Scientist: The target is a phage tail protein from Pseudomonas protegens, possibly just one domain of it, and the binder is a 66-residue minibinder.

Target: MADRYYLEVAEDSRVLFRFDNVVNRGSIPDSAKPVSPEVFAKTLERREGVPYLLEDGSIEFKLLSGMTPDERQARMERAWRDNELLRTGGLRDRHRDEAEIGIASTLSDDQYSELLGYIQALRAWPQSEYFPLIEHRPAPPFWLAEQTQ

Starting binder: SLKEEIEEVLEQDFDDILDLKEALEEKGFEYVPVNQIGYDNVQHRVERDGKVFRINLAYGYEIHEA

Computed backbone of the complex, before any changes:
């Protein structure tokens, strides 16, 4: 269609959801506003604040009231961790379903064991002394990282 | 309402999203896969009884019926 990129915002104009009409086709709510590729890309920049869509169509990054940059980084790192848990949890659930009904497993026994170890490391990540430093994230099994390319 | 049931679950403390997912599933909600765009907005989609809700958890929670 004519517009590819959309943003949905809160009442205070904070960006809540991003949509790409190629990737999210058919799932873009009527409340989402079309935006230019430049505006959409601006919301993806790593800044200390969170993006707000202003009335003039531009993006401003502002810290939420009462949130320090360190608290924001921790929240972003928890969000990354939770997204990884949803992805790996889906693979774990598939393996359990396959075993329960007695069909051939998608993952080998070794791969499943590695998956469970990664899930546990992800669950413990916020308690690490290195949290929320990105360079110290739990490492995924090699076969999992290769597939996500 | 279904939204109020989701809010009651979200008011609880969770260590991670898998615990939250289990709590919502116990109430009959089902997680729907969503392609995440960006690193600071975590979009979660759940459905029950033909209704879909989109949840953003990055800074508290925001629930929107799709």
């Amino acid at each position: 269609m004519a517009d590819r990129y959309y943003l949905e915002v809160a009442e205070d104009s904070r960006v809540l959801f991003r949509f790409d009409n190629v990737v999210n086709r058919g799932s873009i709510p009527d409340s989402a506003k079309p935006v230019s590729p430049e505006v959409f890309a601006k919301t993806l920049e790593r800044r200390e604040g969170v993006p707000y869509l202003l009335e003039d169509g531009s993006i401003e990054f502002k810290l939420l009231s009462g949130m320090t940059p360190d608290e924001r980084q921790a929240r972003m790192e928890r969000a990354w961790r939770d997204n990884e848990l949803l992805r790996t949890g889906g693979l774990r659930d598939r393996h359990r379903d396959e075993a329960e009904i007695g069909i051939a497993s998608t993952l080998s026994d070794d791969q499943y064991s590695e998956l469970l170890g990664y899930i546990q490391a992800l669950r413990a990540w916020p308690q690490s002394e290195y949290f929320p430093l990105i360079e110290h994230r739990p490492a995924p099994p090699f076969w999992l990282a290769e597939q996500t390319q | 309402s279904l939204k109020e049931e989701i809010e009651e679950v979200l008011e609880q403390d969770f260590d991670d999203i898998l615990d939250l997912k289990e709590a919502l599933e116990e109430k009959g909600f089902e997680y729907v896969p969503v392609n995440q765009i960006g690193y600071d907005n975590v979009q979660h989609r759940v459905e029950r009884d033909g209704k879909v809700f989109r949840i953003n958890l990055a800074y508290g929670y925001e629930i929107h019926e799709a």

What is the site like?

Colleague: The target offers a strand carrying Leu16, Phe17 and Arg18, and a helical surface with Leu85 and Leu86, flanked by charges such as Arg75 and Arg123. All structures and binding effects here are a prediction model's presumably reasonable guesses, not measurements.

Scientist: The starting binder is our first template, the design to beat. Take L18K+D19Q+I55L. Binder Leu18 rests on target Leu85, Asp19 pairs with target Arg123, and Ile55 grazes target Phe17. Does this mutant gain or lose affinity?

Colleague: It is predicted to lose a great deal. No reliable pose emerges, so its contacts are unknown. Giving up a hydrophobic contact and a salt bridge together is a plausible cause.

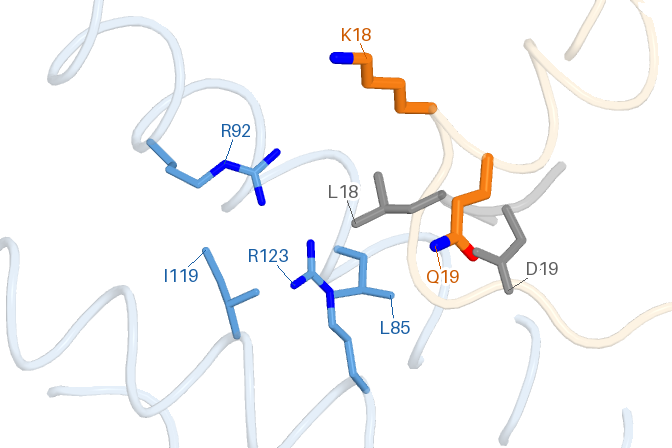
L18K and D19Q with target Leu85, Arg92, Ile119 and Arg123; old side chains are gray, new ones orange and target residues blue. The close-ups each come from a single predicted structure, whose polar contacts are dashed; only those that persist from model to model count as bonds in the text.

Scientist: In I37E+Q43K+R45Y, binder loop residue Ile37 lies against the target's Arg18, Phe19, Asp20 and Phe40, Gln43 meets its Phe17, and Arg45 brushes its Ser27. Does this mutant hold on more tightly?

Colleague: Seemingly not; its predicted grip loosens. Glu37 finds no lasting partner, Lys43 hydrogen-bonds to the target's Arg18 backbone, and Tyr45 skims its Phe19. A carboxylate probably suits that partly hydrophobic patch poorly, though any of the changes could contribute.

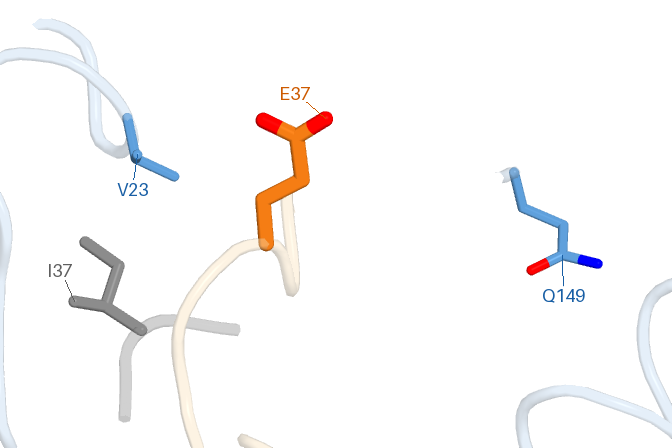
I37E with target Val23 and Gln149, the old binder overlaid on the new pose.

Scientist: Binder Ile17, in the second helix, touches the target's Asp82, Leu85 and Leu86. Does I17L reduce affinity?

Colleague: Yes, in the prediction. Leu17 keeps the backbone hydrogen bond to target Asp82 but loses Leu85. Both side chains are hydrophobic, so the position of the branch probably matters.

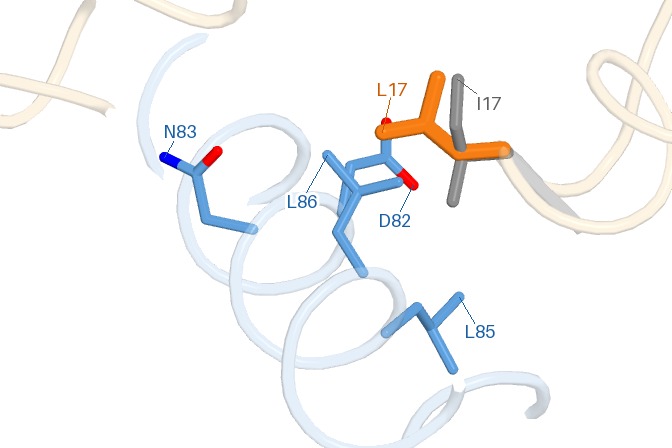
I17L with target Asp82, Asn83, Leu85 and Leu86.

Scientist: D15W+Q36S+N41G alters binder loops. Asp15's backbone bonds to target Arg81, Gln36 touches target Asn83, and Asn41 lightly meets the target strand. Does it attach better?

Colleague: No, it is modelled to attach less well. Trp15 trades that bond for contact with target Gln127, Ser36 hydrogen-bonds to target Asn83, and Gly41 has no steady partner. The lost bond or a floppier loop might be responsible.

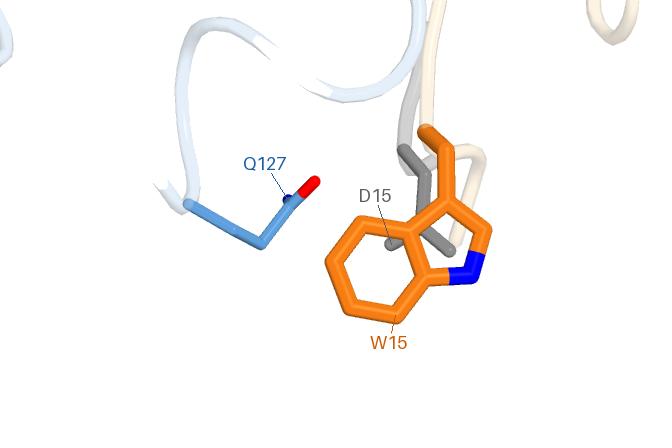
D15W with target Gln127.

Scientist: I17L+I55Y revisits Ile17 on the target's leucines and enlarges binder Ile55, a strand residue grazing target Phe17. Should I expect binding to stay intact?

Colleague: Expect it to change, much for the worse. Leu17 loses target Leu85 and now its bond to Asp82 too, while Tyr55 still only grazes Phe17. Since I17L alone costs less, tyrosine seems to add harm, perhaps by crowding the binder's fold.

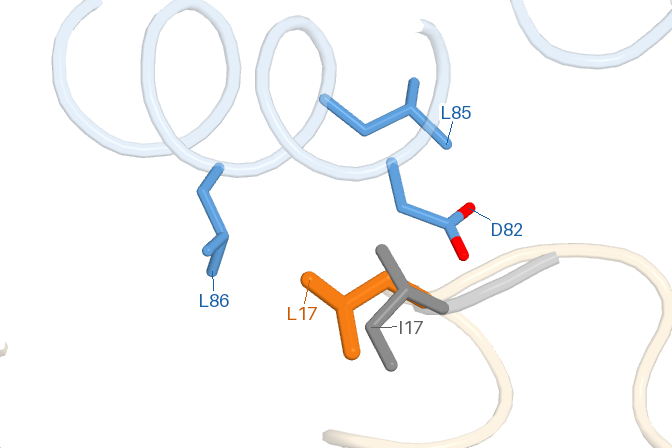
I17L with target Asp82, Leu85 and Leu86.

Scientist: Binder loop residue Ala58 makes a backbone hydrogen bond to target Arg75. Does A58E gain or lose affinity?

Colleague: It gains predicted affinity and becomes the template. Glu58 keeps that bond, and the pose shifts, bringing binder Pro33 onto target Leu86 and binder Asn41 onto target Leu44. An acid may suit this arginine-rich neighborhood, although Glu58 shows no salt bridge here.

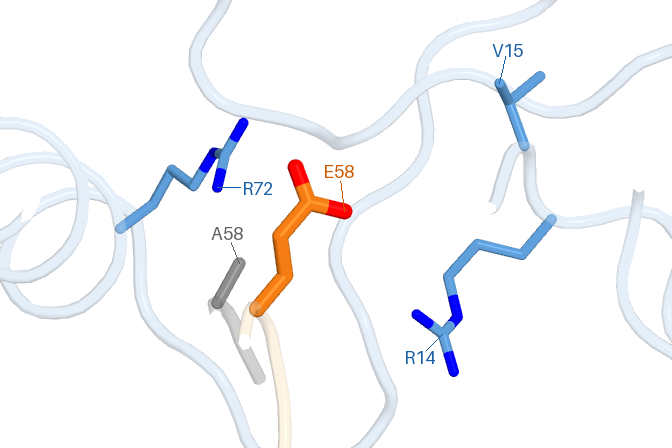
A58E with target Arg14, Val15 and Arg72.

Scientist: Binder strand residue Arg45 only brushes the target's Asn24 and Ser27. Does R45Q hold on more tightly?

Colleague: Seemingly not; the modelled grip loosens. Gln45 skims target Arg25, and the binder's recent Pro33 and Asn41 contacts disappear. Its own faint contacts don't explain the loss.

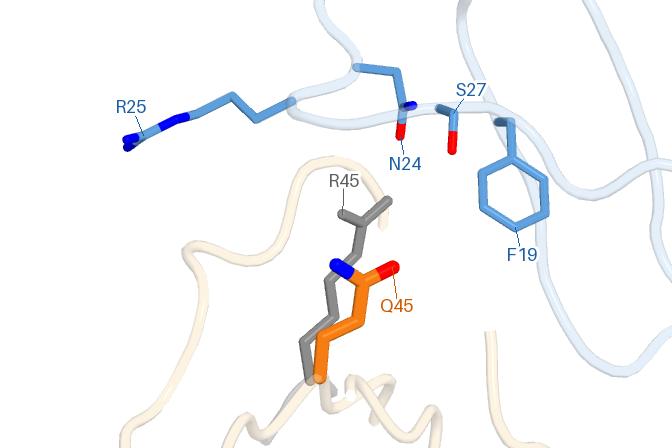
R45Q with target Phe19, Asn24, Arg25 and Ser27.

Scientist: Binder strand residue Gln43 now hydrogen-bonds to the target's Arg18 backbone. Does Q43W reduce affinity?

Colleague: Yes, predicted affinity falls. Trp43 lies on the target's Leu16 and Phe17, but the bond is gone and the pose moves. Added bulk apparently cannot replace a well-placed polar group.

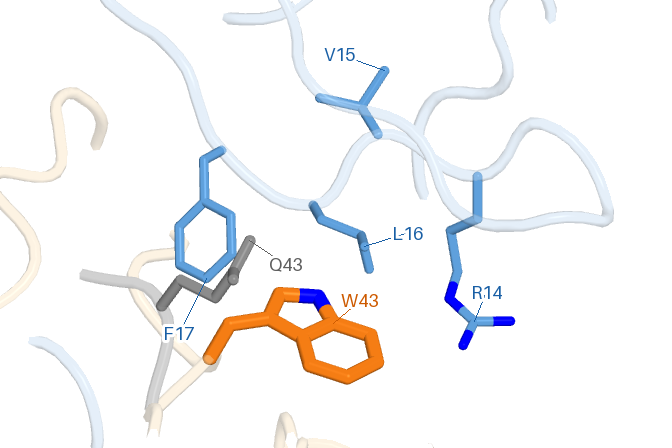
Q43W with target Arg14, Val15, Leu16 and Phe17, the old binder overlaid on the new pose.

Scientist: On the next binder strand, Asn56 bonds to the target's Leu16 backbone and touches Leu16 and Phe17. Does N56Q attach better?

Colleague: No, less well by prediction. Gln56 keeps those contacts and adds a bond to target Arg14, but the binder shifts and its Ile17 loses the bond to target Asp82. The extra methylene may satisfy local partners at the expense of distant ones.

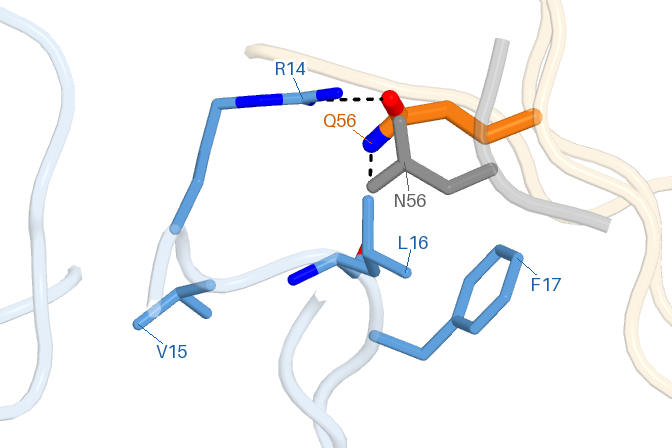
N56Q with target Arg14, Val15, Leu16 and Phe17.

Scientist: In I37L+Y59D, binder Ile37 sits on the target's Phe40 and Leu44, and loop residue Tyr59 on its Leu64 and Met67. Should I expect binding to stay intact?

Colleague: Expect it to change for the better, so both changes join the template. Leu37 keeps the same hydrophobic partners. Asp59 retains target Leu64 and forms a salt bridge with Arg75, while binder Glu58 pairs with target Arg18. Charge matching is a likely reason, but neither change is tested alone.

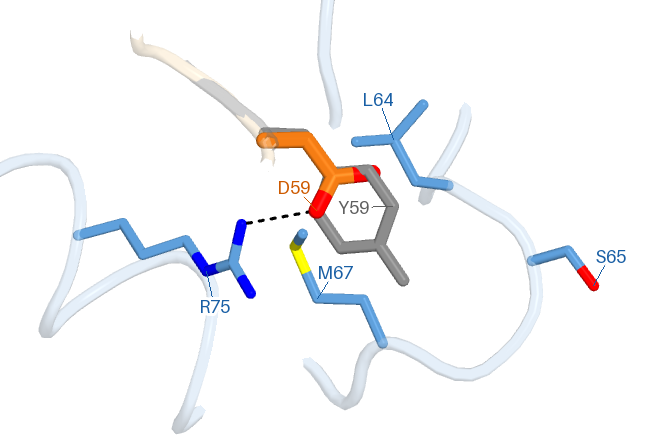
Y59D with target Leu64, Ser65, Met67 and Arg75.

Scientist: His64, on the binder's last strand, hydrogen-bonds to target Glu8 and touches target Phe17. Does H64R gain or lose affinity?

Colleague: It loses predicted affinity. Arg64 forms a salt bridge with Glu8 and keeps Phe17, but binder Leu37 leaves target Leu44 and binder Tyr39 loses its bond to target Asn83. In this setting, the local gain may not repay those losses.

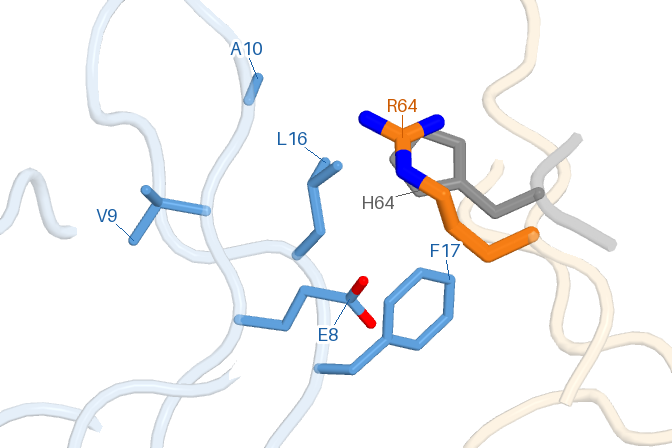
H64R with target Glu8, Val9, Ala10, Leu16 and Phe17.

Scientist: Y39D+H64R changes that histidine again, along with binder loop residue Tyr39, which touches target Arg87 and bonds through its backbone to target Asn83. Does it hold on more tightly?

Colleague: Seemingly not; the computed grip loosens. Asp39 keeps the backbone bond but drops Arg87, and Arg64 again pairs with target Glu8. Binder Asp40 gains a salt bridge to target Arg46, yet lost loop contacts, including binder Val42 on target Leu86, may outweigh it.

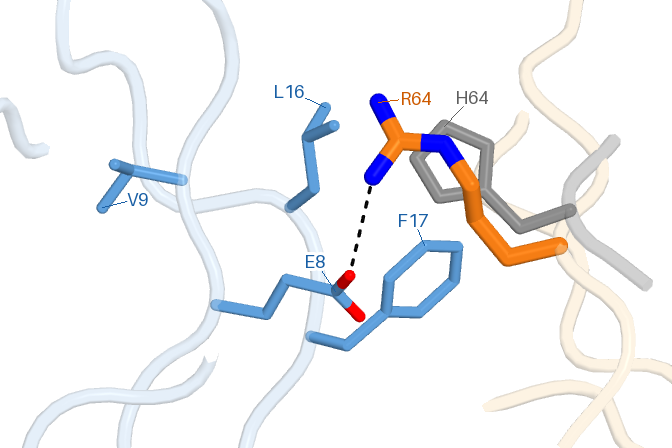
H64R with target Glu8, Val9, Leu16 and Phe17.

Scientist: Y31F+Y39D+H64R takes the same pair and also alters Tyr31, which rests on target Leu86 from the binder's first strand. Does it reduce affinity?

Colleague: No, it raises predicted affinity, and all three changes enter the template. Phe31 stays on Leu86, joined by binder Pro33 as the pose shifts. Asp39 keeps its backbone bond, and Arg64 adds target Pro29 to Glu8 and Phe17. Only Y31F separates this mutant from the previous one, so it makes the difference in this combination. Losing the hydroxyl may let the binder settle better against the leucine.

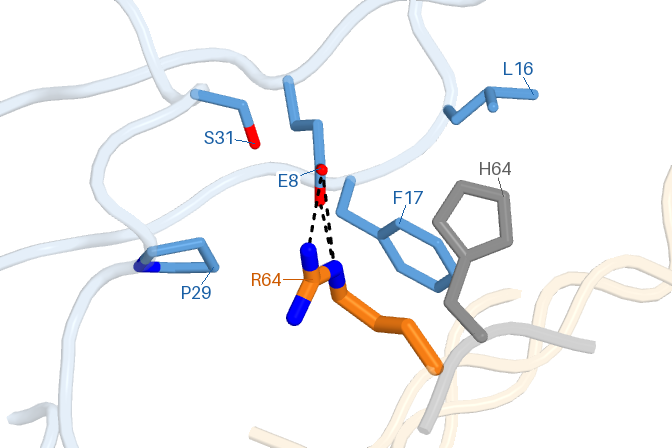
H64R with target Glu8, Leu16, Phe17, Pro29 and Ser31.

Scientist: Binder loop residue Pro33 now touches target Leu86. Does P33Q attach better?

Colleague: No, far less well in the model. Gln33 has no stable contact, the pose moves, and binder Leu37, Asp39 and Asp40 each lose a partner. Proline probably provides both a nonpolar surface and stiffness for the loop that follows.

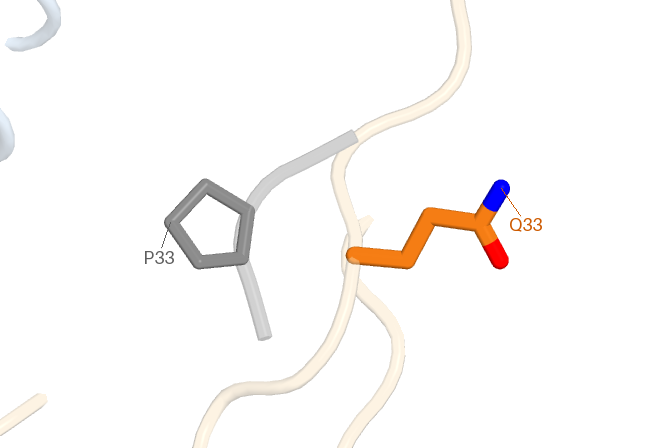
P33Q, with the old binder overlaid on the new pose and no target residue near enough to draw.

Scientist: In L18M+G38Y, binder Leu18 covers the target's Leu85 and Leu86, and loop residue Gly38 just reaches its Asn83. Should I expect binding to stay intact?

Colleague: Expect it to change for the worse. Met18 keeps both leucines. Tyr38 lands on the target's Arg18 and Leu44, exactly the partners binder Leu37 loses, so the ring may merely displace its neighbor. The methionine could contribute too.

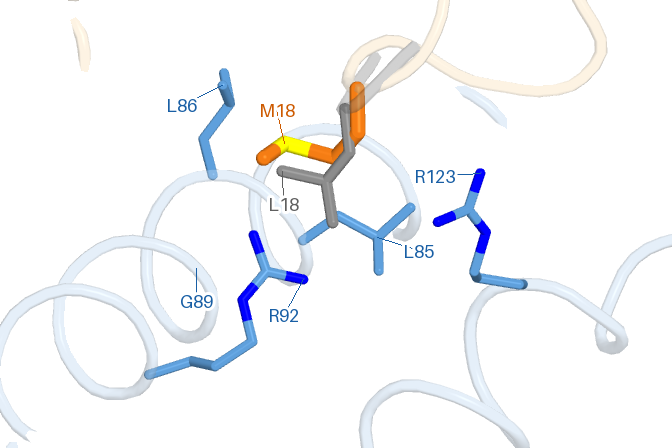
L18M with target Leu85, Leu86, Gly89, Arg92 and Arg123.

Scientist: In D40W+R54I+D59I, binder Asp40 and Asp59 pair with the target's Arg46 and Arg75, while strand residue Arg54 lies across its Phe17 and Phe19 and bonds to its Asn24. Does this gain or lose affinity?

Colleague: It is predicted to lose affinity. Trp40 spreads over the target's Leu44, Arg46, Met76 and Ala79, Ile54 keeps the phenylalanines, and Ile59 touches the target's Arg14, Val50 and Leu64. The salt bridges and hydrogen bond vanish, and extra packing apparently does not compensate.

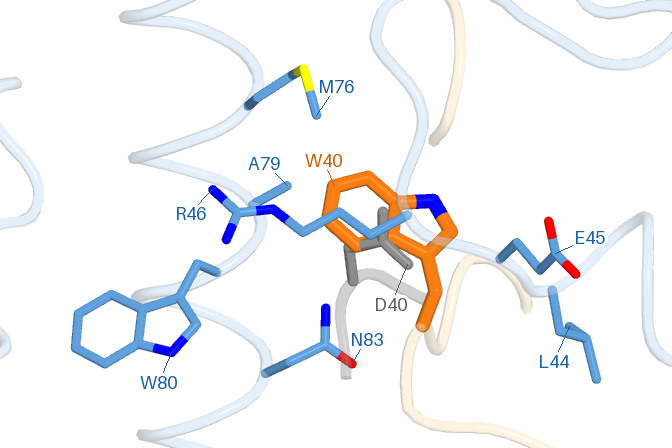
D40W with target Leu44, Glu45, Arg46, Met76, Ala79, Trp80 and Asn83.

Scientist: L18M+N56T+R64I changes binder Leu18 on the target's leucines, Asn56 at its Leu16 backbone, and Arg64 against its Glu8, Phe17 and Pro29. Does it hold on more tightly?

Colleague: Seemingly not; the predicted grip loosens greatly. Met18 keeps its partners, but Thr56 and Ile64 touch only target Phe17. Losing both the hydrogen bond and the salt bridge probably weakens that side of the interface.

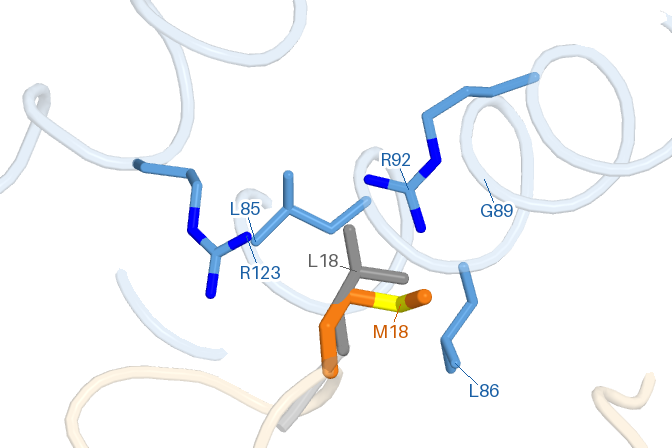
L18M with target Leu85, Leu86, Gly89, Arg92 and Arg123.

Scientist: In P33S+Q43M+R64I, binder Pro33 sits on target Leu86, Gln43 meets target Phe17 and the Arg18 backbone, and Arg64 pairs with target Glu8. Does it reduce affinity?

Colleague: Yes, sharply, according to the prediction. Ser33 still touches Leu86, Met43 keeps Phe17 without the hydrogen bond, and Ile64 touches the target's Glu8, Leu16 and Phe17 without a salt bridge. Lost polar pairing and a looser loop could both matter.

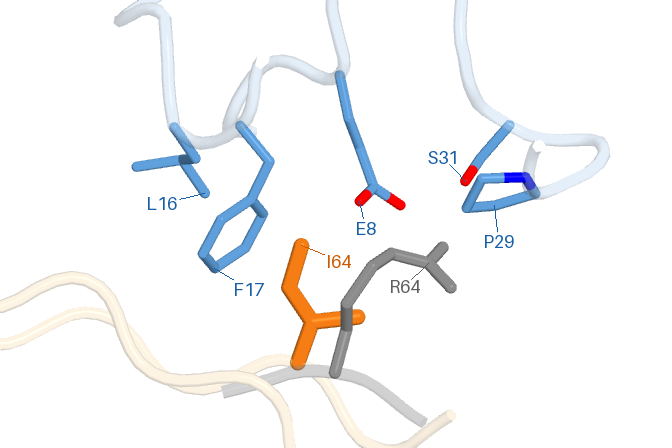
R64I with target Glu8, Leu16, Phe17, Pro29 and Ser31.

Scientist: Which design is best overall?

Colleague: The template carrying Y31F+I37L+Y39D+A58E+Y59D+H64R. Its modelled interface is confident, and it is predicted to bind far better than the starting binder.

Final binder: SLKEEIEEVLEQDFDDILDLKEALEEKGFEFVPVNQLGDDNVQHRVERDGKVFRINLEDGYEIREA

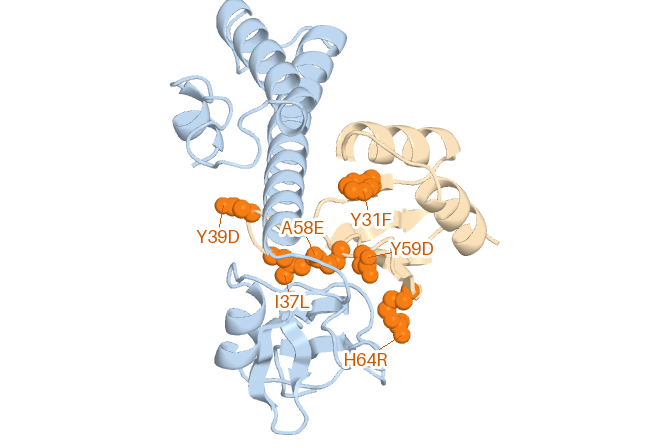
The final complex, with the target pale blue, the binder pale orange and side chains that differ from the start as orange spheres.

Scientist: So what does this target want from a binder?

Colleague: The predictions favor well-fitting nonpolar side chains on its hydrophobic patches: binder Ile17, Leu18, Phe31 and Pro33 around target Leu85 and Leu86, and binder Leu37 on target Phe40 and Leu44. They favor acids facing its arginines, with binder Asp16 and Asp19 at Arg123, Asp40 at Arg46, Glu58 at Arg72 and Asp59 at Arg75.

Around target Phe17, they favor side chains that both pack and make polar bonds. Binder Gln43 and Asn56 reach the target's backbone, Arg54 its Asn24, and Arg64 its Glu8, though Arg64 appears in an improved design only alongside Phe31 and Asp39.

They argue against trading those polar bonds for hydrophobic bulk, putting charges on the hydrophobic patches, or replacing binder Pro33. Even I17L and N56Q lower predicted affinity, so shape and reach seem to matter as well as chemical class.